# A nanobody against high mobility group protein B2

The target was high mobility group protein B2 from Folsomia candida, a member of a family of DNA-binding proteins; the sequence used may cover just one domain. The site was a helical surface rich in lysine and glutamate, interspersed with alanines and a few other uncharged residues.

Target sequence: MGKNTDPDAPKRPLSAFFLFSGEMRPKIRKENPGLSLGEMGKELGKRWASIDAASKKKYEKTAAAAKLEYQEKMAKYKGTKSSPAKGRRKIE

The binder, a nanobody of 115 residues, started as: QVQLQESGGGLVQAGGSLRLSCAVSGIIFSSASMYWYRQAPGKQRELVAIIFDSGYPLYADSAKGRFTISRDNTKNTVYLQMDNLKPEDTAVYYCNALYGLDDYWGQGTQVTVSS

Modelled complex:
């Protein structure tokens, strides 16, 4: 799925894994300051693969809410792009 | 029994501020991730802000830059500081706790922002 370059388009929501990664990356880096980008990715993947159900649920719940928000914004965005009132109407 | 009690809602003019509180009992609060949702009439309930058990905050786009979520684990309370309020922020605001695999909900507090 290609990226939309329209600056007015809604941004795609973060997945559960990316939300997990956002919280965990600073912690992992603090514990292991010298990790390369690739080593960090492998460590995040490893921790995600072994994550307990309760911890996983918070990221999944958050991701589901973000997806709903994105879907609503995308519907409005598409409606605006196809609407006859998108531009100004001339007053007659 | 698990109880979530929101407070701090009310009527405020646009541009104003409110601080919502949610006091929690019946769980180990420091192990819960706390959520604020809101629901305006005729609309689906939507996420506003999150603070994980770790203290890590996340915000919906509508809240970024205006709202601040925080928690005080000694008082078993989560807060939502809402600044620069707009009429579109008018809604019932709900506190929600994720504790283990279970969700617990408060009864909600009304926030009304007049223009």
């Amino acid at each position: 799925m290609g990226k939309n370059t329209d600056p007015d388009a809604p941004k795609r929501p973060l997945s559960a894994f990316f939300l997990f990664s956002g919280e965990m990356r600073p912690k992992i880096r603090k514990e292991n300051p010298g990790l390369s980008l690739g080593e960090m990715g492998k460590e995040l993947g490893k921790r995600w693969a072994s994550i307990d159900a309760a911890s996983k649920k918070k990221y999944e719940k958050t991701a589901a809410a973000a997806k709903l928000e994105y879907q609503e914004k995308m519907a409005k965005y598409k409606g605006t792009k196809s609407s006859p009132a998108k531009g100004r109407r001339k007053i007659e | 029994q698990v109880q979530l009690q929101e407070s701090g809602g009310g009527l405020v003019q646009a541009g104003g501020s409110l601080r919502l509180s949610c006091a929690v009992s019946g769980i180990i609060f420091s192990s819960a991730s706390m959520y604020w949702y809101r629901q305006a009439p005729g609309k689906q309930r939507e996420l506003v802000a999150i603070i994980f058990d770790s203290g890590y905050p996340l915000y919906a786009d509508s809240a970024k830059g205006r709202f601040t979520i925080s928690r005080d684990n000694t008082k078993n309370t989560v807060y939502l500081q809402m600044d620069n309020l707009k009429p579109e922020d008018t809604a019932v605001y709900y506190c929600n706790a994720l504790y283990g695999l279970d969700d617990y909900w408060g009864q909600g507090t009304q926030v009304t922002v007049s223009s």

All structures and mutation effects were computed, with nothing measured experimentally. Numbering is sequential along each chain and follows no antibody scheme.

In the starting model, the binder's CDR2 lay across target L19, G22, E23, K58, Y59 and T62, while CDR3 followed the target helix from A53 to K61. CDR1 reached that helix through binder Y35, and the framework met it farther along. Each mutant was built on and compared with the reference, meaning the best design up to that point.

## The CDR2 aromatics and the base of CDR3

The first mutant combined F to Y at position 52 with Y to F at position 56, and it ranked far worse than the start. Both positions lie in CDR2, where F52 had rested against target E23, K58 and Y59, and Y56 against target G22 and E23. The mutant could not be placed reliably on the target. An added hydroxyl at 52 may have been hard to bury, but the pair alone could not establish that.

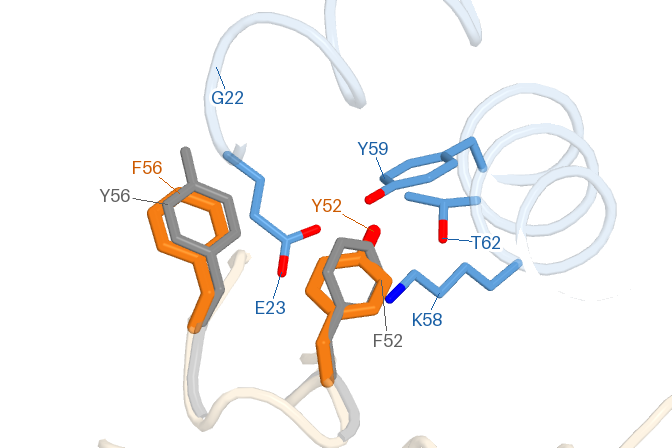
F to Y at 52 and Y to F at 56, laid onto the earlier pose, with old side chains gray, new ones orange and target G22, E23, K58, Y59 and T62 blue. Throughout, dashed lines are the polar contacts of just the one model drawn; the discussion ignores those that don't recur across predictions.

On its own, Y to F at position 56 left the ranking about the same and was not kept. The ring still lay against target E23, though no longer against G22. The tyrosine hydroxyl therefore seemed dispensable, which made position 52 the likelier source of the preceding loss.

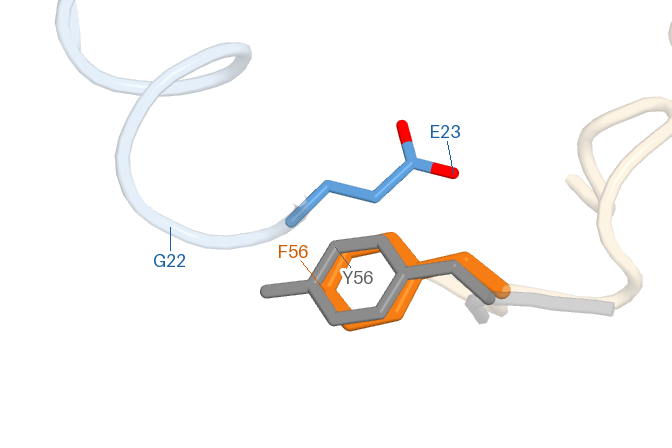
Y to F at position 56, beside target G22 and E23.

N to Q at position 96, at the base of CDR3, had a negative predicted effect. Both amides hydrogen-bonded to target K61, but framework residue D61 lost its backbone hydrogen bond to target E69 and its salt bridge to target K73. Binder E46 also came near the like-charged target E69. Accommodating one more methylene may have preserved the local bond at the expense of the framework's fit.

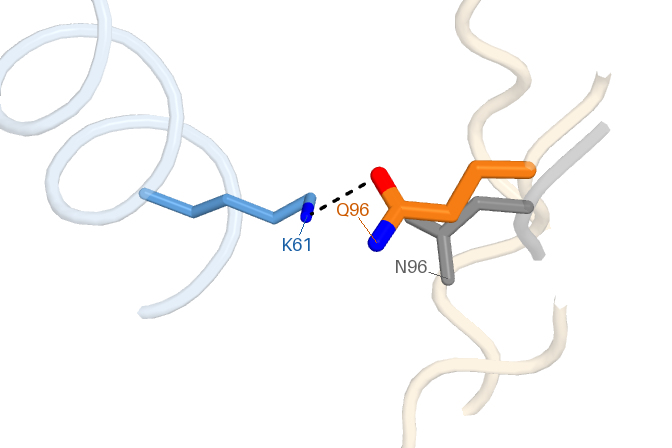
N to Q at position 96, with target K61.

A mutant carrying F to I at position 52 and S to Y at position 54 ranked far worse. In the reference, binder S54 hydrogen-bonded to target E23, next to the F52 ring; for the mutant, no dependable binding arrangement emerged. Either trading a flat ring for a branched chain or crowding the serine's small site could have been responsible.

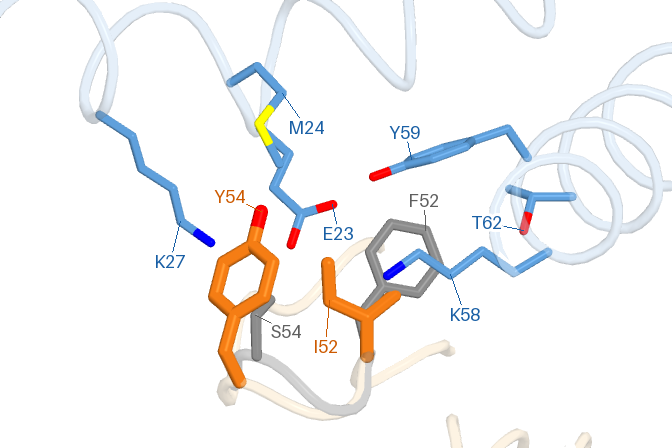
F to I at 52 and S to Y at 54, superimposed on the earlier pose near target E23, M24, K27, K58, Y59 and T62.

## The CDR3 tip and CDR1

With L to Y at position 101, the design ranked better and became the reference. The leucine, in CDR3, had touched target A53, A54 and K57, with a backbone hydrogen bond to K57. Tyrosine kept the two alanine contacts and hydrogen-bonded to the backbone of target A54 instead. Alanines leave a helix backbone relatively accessible, so a broad ring with a polar tip plausibly suited this patch. The gain came even though binder D61 lost its backbone bond to target E69.

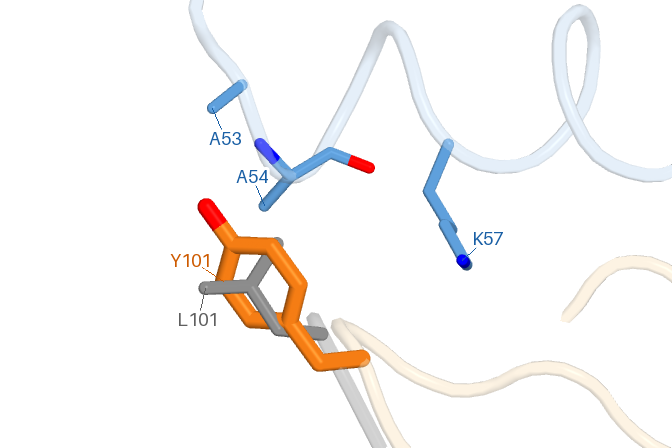
L to Y at position 101, alongside target A53, A54 and K57.

The predicted effect of S to D at position 33, in CDR1, was strongly negative. Serine had only grazed target K58, and the aspartate mutant yielded no trustworthy complex. A nearby lysine evidently did not guarantee a useful salt bridge. Binder D53 already paired with that lysine, and a second carboxylate may have been crowded, repelled or costly to strip of water.

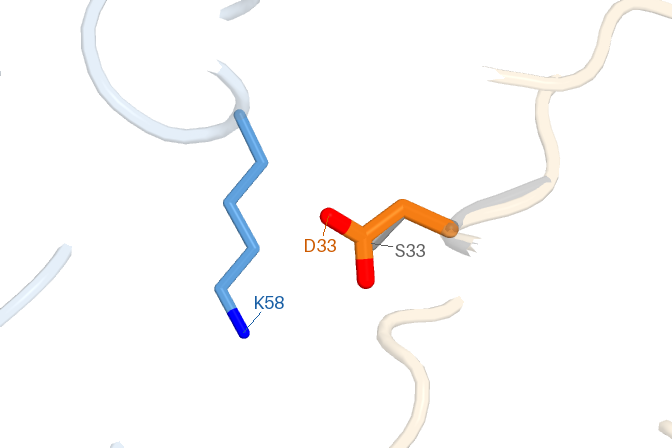
S to D at position 33, laid onto the earlier pose beside target K58.

Pairing M to L at position 34 with Y to F at position 56 gave a mutant that ranked worse. Residue 34, in CDR1, had no consistent contact with the target in either form, and binder F56 covered target G22 and E23 as the tyrosine had. The contacts did not explain the decline.

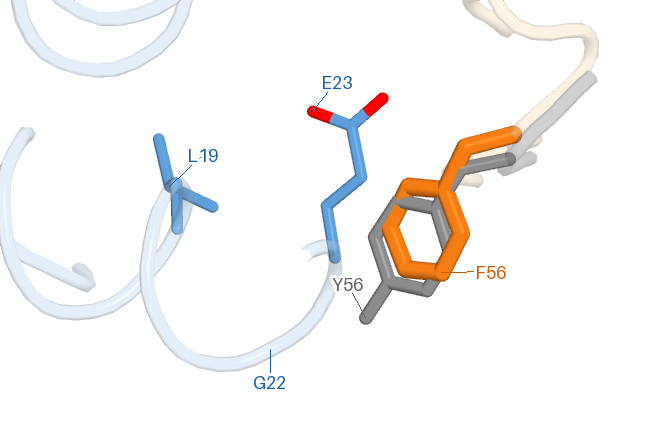
Y to F at position 56, near target L19, G22 and E23.

## Around target K58 and T62

I to S at position 28 together with D to E at position 53 made no appreciable difference, so the reference stood. Neither residue at 28, in CDR1, engaged the target steadily. In CDR2, glutamate preserved the aspartate's salt bridge to target K58, added packing against it and avoided the close approach to target E23. The longer acid appeared to be an adequate substitute.

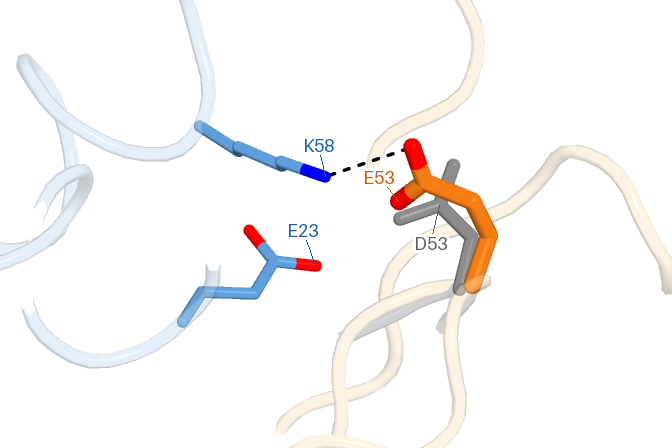
D to E at position 53, with target E23 and K58.

I to V at position 50, combined with Y to F at position 56, had a positive predicted effect, and both mutations were carried forward. Binder I50 had packed against target T62, which the shorter valine only brushed, while binder F56 stayed over target G22 and E23. Elsewhere, framework Y37 gained contact with target K61, and binder F52 lost contact with target E23. Trimming residue 50 may have let the surfaces settle differently. However, valine was never tested alone, so the gain belonged to the pair.

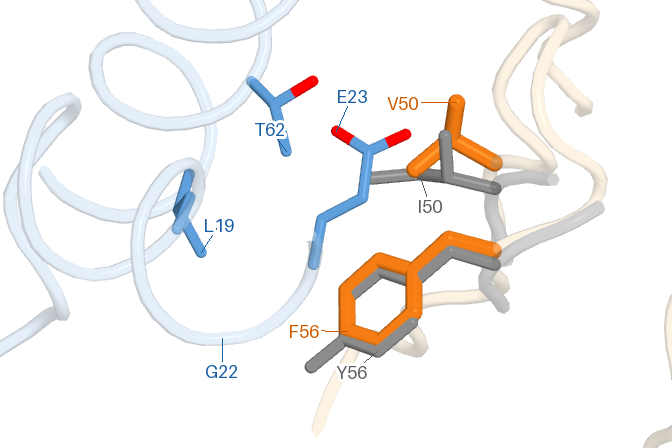
I to V at 50 and Y to F at 56, with target L19, G22, E23 and T62.

Changing D to Q at position 53 made the design rank far worse. The salt bridge to target K58 became a hydrogen bond, the nanobody shifted on the target, and binder Y37 lost its packing against target K61. Glutamine is nearly the shape of the tolerated glutamate, so the missing charge was the likely cause. Relieving the repulsion from target E23 apparently could not compensate.

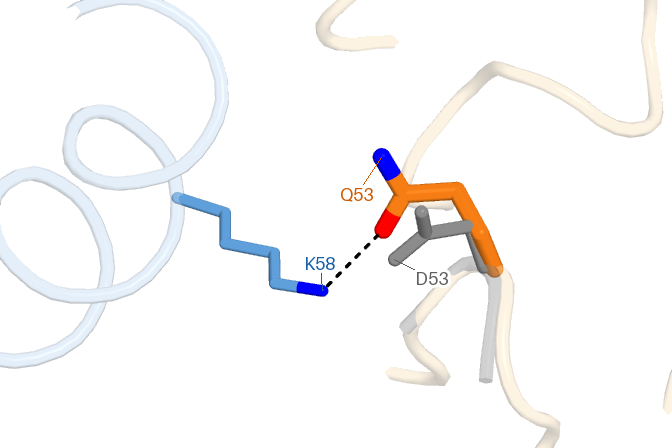
D to Q at position 53, next to target K58.

Y to I at position 35 had a large negative predicted effect. This CDR1 tyrosine had lain against target K61 while hydrogen-bonding to target T62 and the backbone of target K58. With isoleucine, the binder's placement became uncertain. A short aliphatic side chain offers neither the ring's reach nor its hydroxyl, and either loss could have mattered.

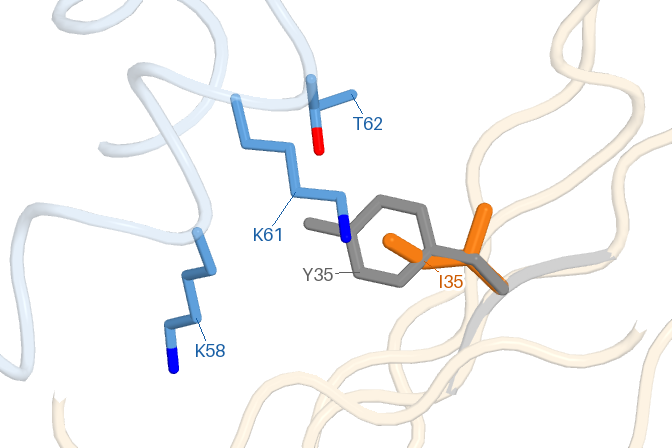
Y to I at position 35, overlaid on the earlier pose with target K58, K61 and T62.

The mutant with L to V at position 58 and D to A at position 102 ranked better and took over as the reference. In CDR2, leucine had touched target L19, whereas valine touched both L19 and T62. Residue 102, in CDR3, made no lasting target contact before or after. The compact valine may have fitted more snugly, but removing the aspartate could also have altered the loop or its electrostatics, and the two effects were not separated.

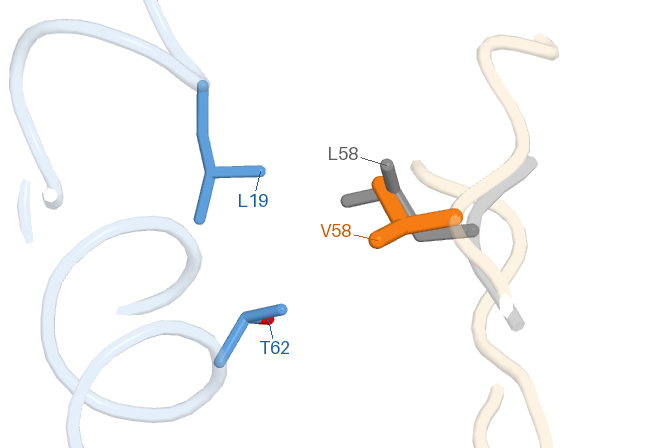
L to V at position 58, with target L19 and T62.

## The loops near the target's lysines

M to L at position 34, this time alone, was neutral and was not retained. Neither side chain held a contact with the target, consistent with a position that usually points into the nanobody core. Thus each half of the earlier unfavorable pairing at 34 and 56 was harmless singly, although on different references.

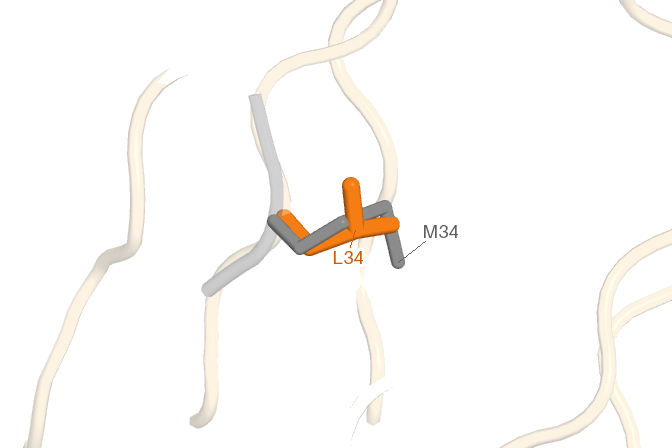
M to L at position 34, with no target residue near enough to be drawn.

For L to F at position 98, in CDR3, the predicted effect was negative. Leucine had lain against target K57 and K58, and the ring reached target K61 as well. However, binder Y101 exchanged its contact with target A53 for one with K57, binder V58 left target T62, and binder D61 lost its salt bridge to target K73. The extra bulk seemed to gain local contact while disturbing the wider interface.

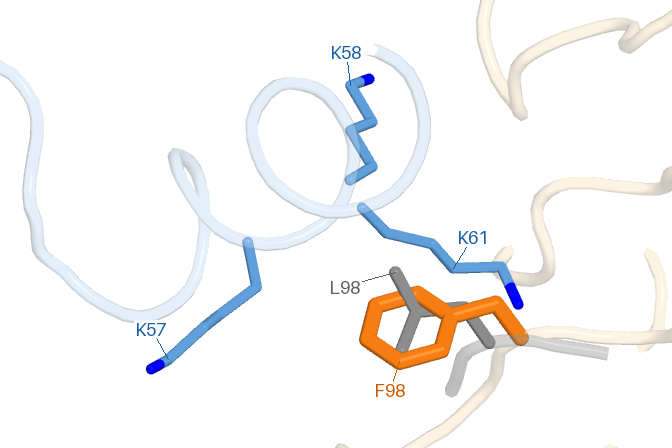
L to F at position 98, among target K57, K58 and K61.

D to A at position 53 with N to F at position 96 ranked far below the reference. The original side chains had supplied a salt bridge to target K58 and a hydrogen bond to target K61, respectively. Neither nonpolar replacement could make those bonds, and no convincing complex was predicted. Leaving the lysines without these partners was a plausible cause, though each mutation's share remained unknown.

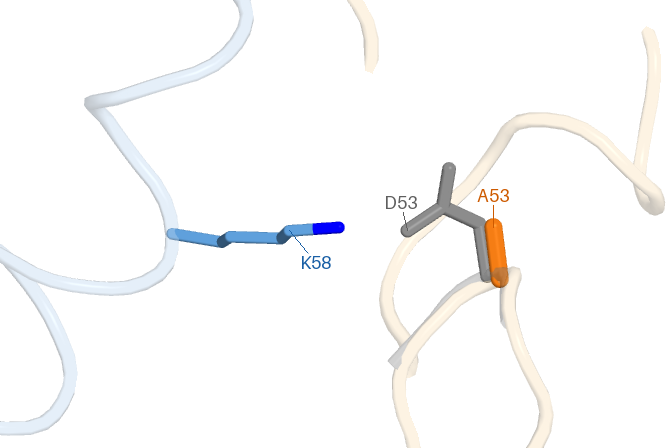
D to A at position 53, placed on the earlier pose near target K58.

Tested singly, D to E at position 53 ranked level with the reference, which stayed in place. Glutamate again bridged to target K58 and packed against it, without the close approach to target E23. Set beside the glutamine result, this suggested that charge mattered more here than length.

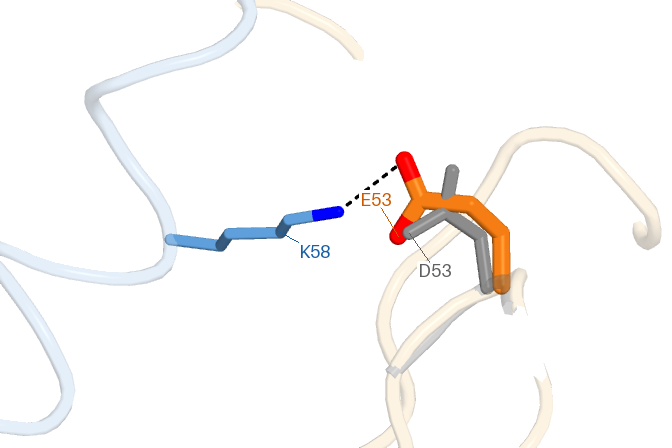
D to E at position 53, beside target K58.

Combining D to E at position 53 with Y to R at position 99 had essentially no predicted effect, and neither was adopted. Binder E53 held its salt bridge to target K58 but remained near target E23. Residue 99, in CDR3, found no steady partner as tyrosine or arginine. Binder F52 regained contact with target E23 while binder Y101 lost its bond to the backbone of target A54, changes that may have offset each other.

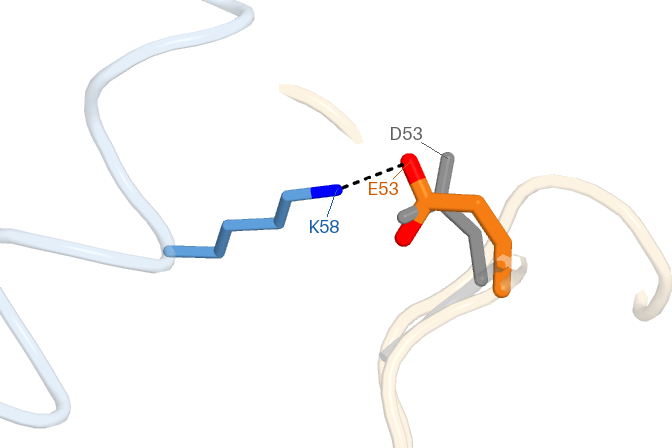
The D to E mutation at position 53, shown with target K58.

M to L at position 34 plus D to E at position 53 ranked about the same, leaving the reference unchanged. Binder L34 made no regular target contact, and binder E53 lay against target K58 with the salt bridge intact. Two individually neutral mutations remained neutral together.

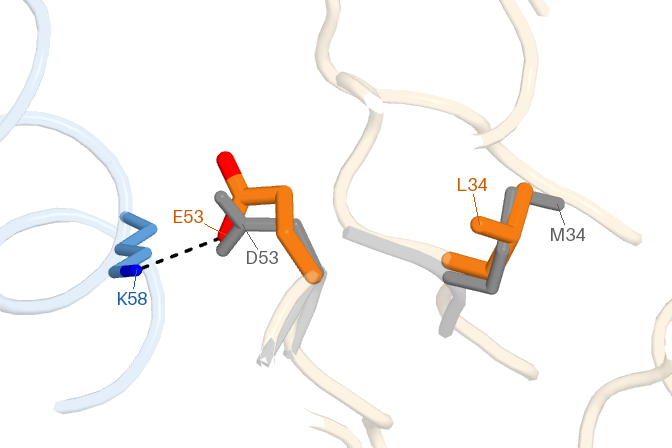
M to L at 34 and D to E at 53, with target K58.

## The whole interface

The best design overall was: QVQLQESGGGLVQAGGSLRLSCAVSGIIFSSASMYWYRQAPGKQRELVAVIFDSGFPVYADSAKGRFTISRDNTKNTVYLQMDNLKPEDTAVYYCNALYGYADYWGQGTQVTVSS

It carried I to V at 50, Y to F at 56, L to V at 58, L to Y at 101 and D to A at 102. It ranked far better than the start, and its interface was predicted with confidence.

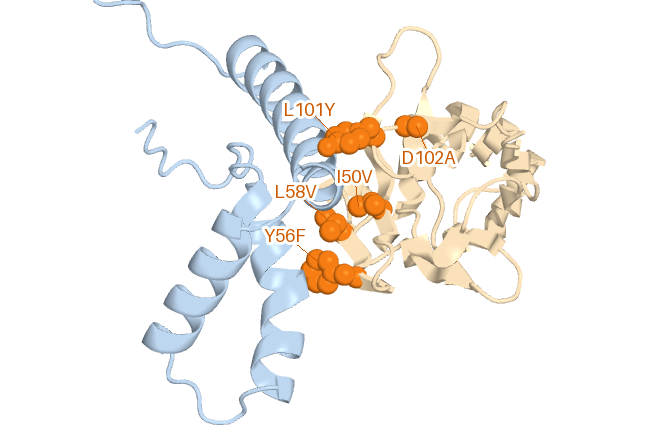
The final complex, with the target pale blue, the binder pale orange and side chains that differ from the start as orange spheres.

The predictions favored a binder organized around target K58, K61 and T62. That meant a tyrosine at binder position 35 for packing and hydrogen bonding, and an acid of either length at 53 to pair with target K58. Phenylalanine at 52 also appeared important, although it was only changed in double mutants. Binder N96 and D103 gave target K61 polar partners, binder S54 bonded to target E23, and framework D61 paired with target K73; of these, only N96 was tested alone.

Around that center, the models preferred tyrosine at 101 over the target's alanine patch and leucine at 98 against its lysines. Compact valines at 50 and 58 were favored in combination with F56 and A102, respectively. The changes to avoid, by these predictions, were neutralizing position 53, replacing the aromatics at 35 or 52, adding an acid at 33, and enlarging 96 or 98, where a preserved or added local contact came with losses elsewhere.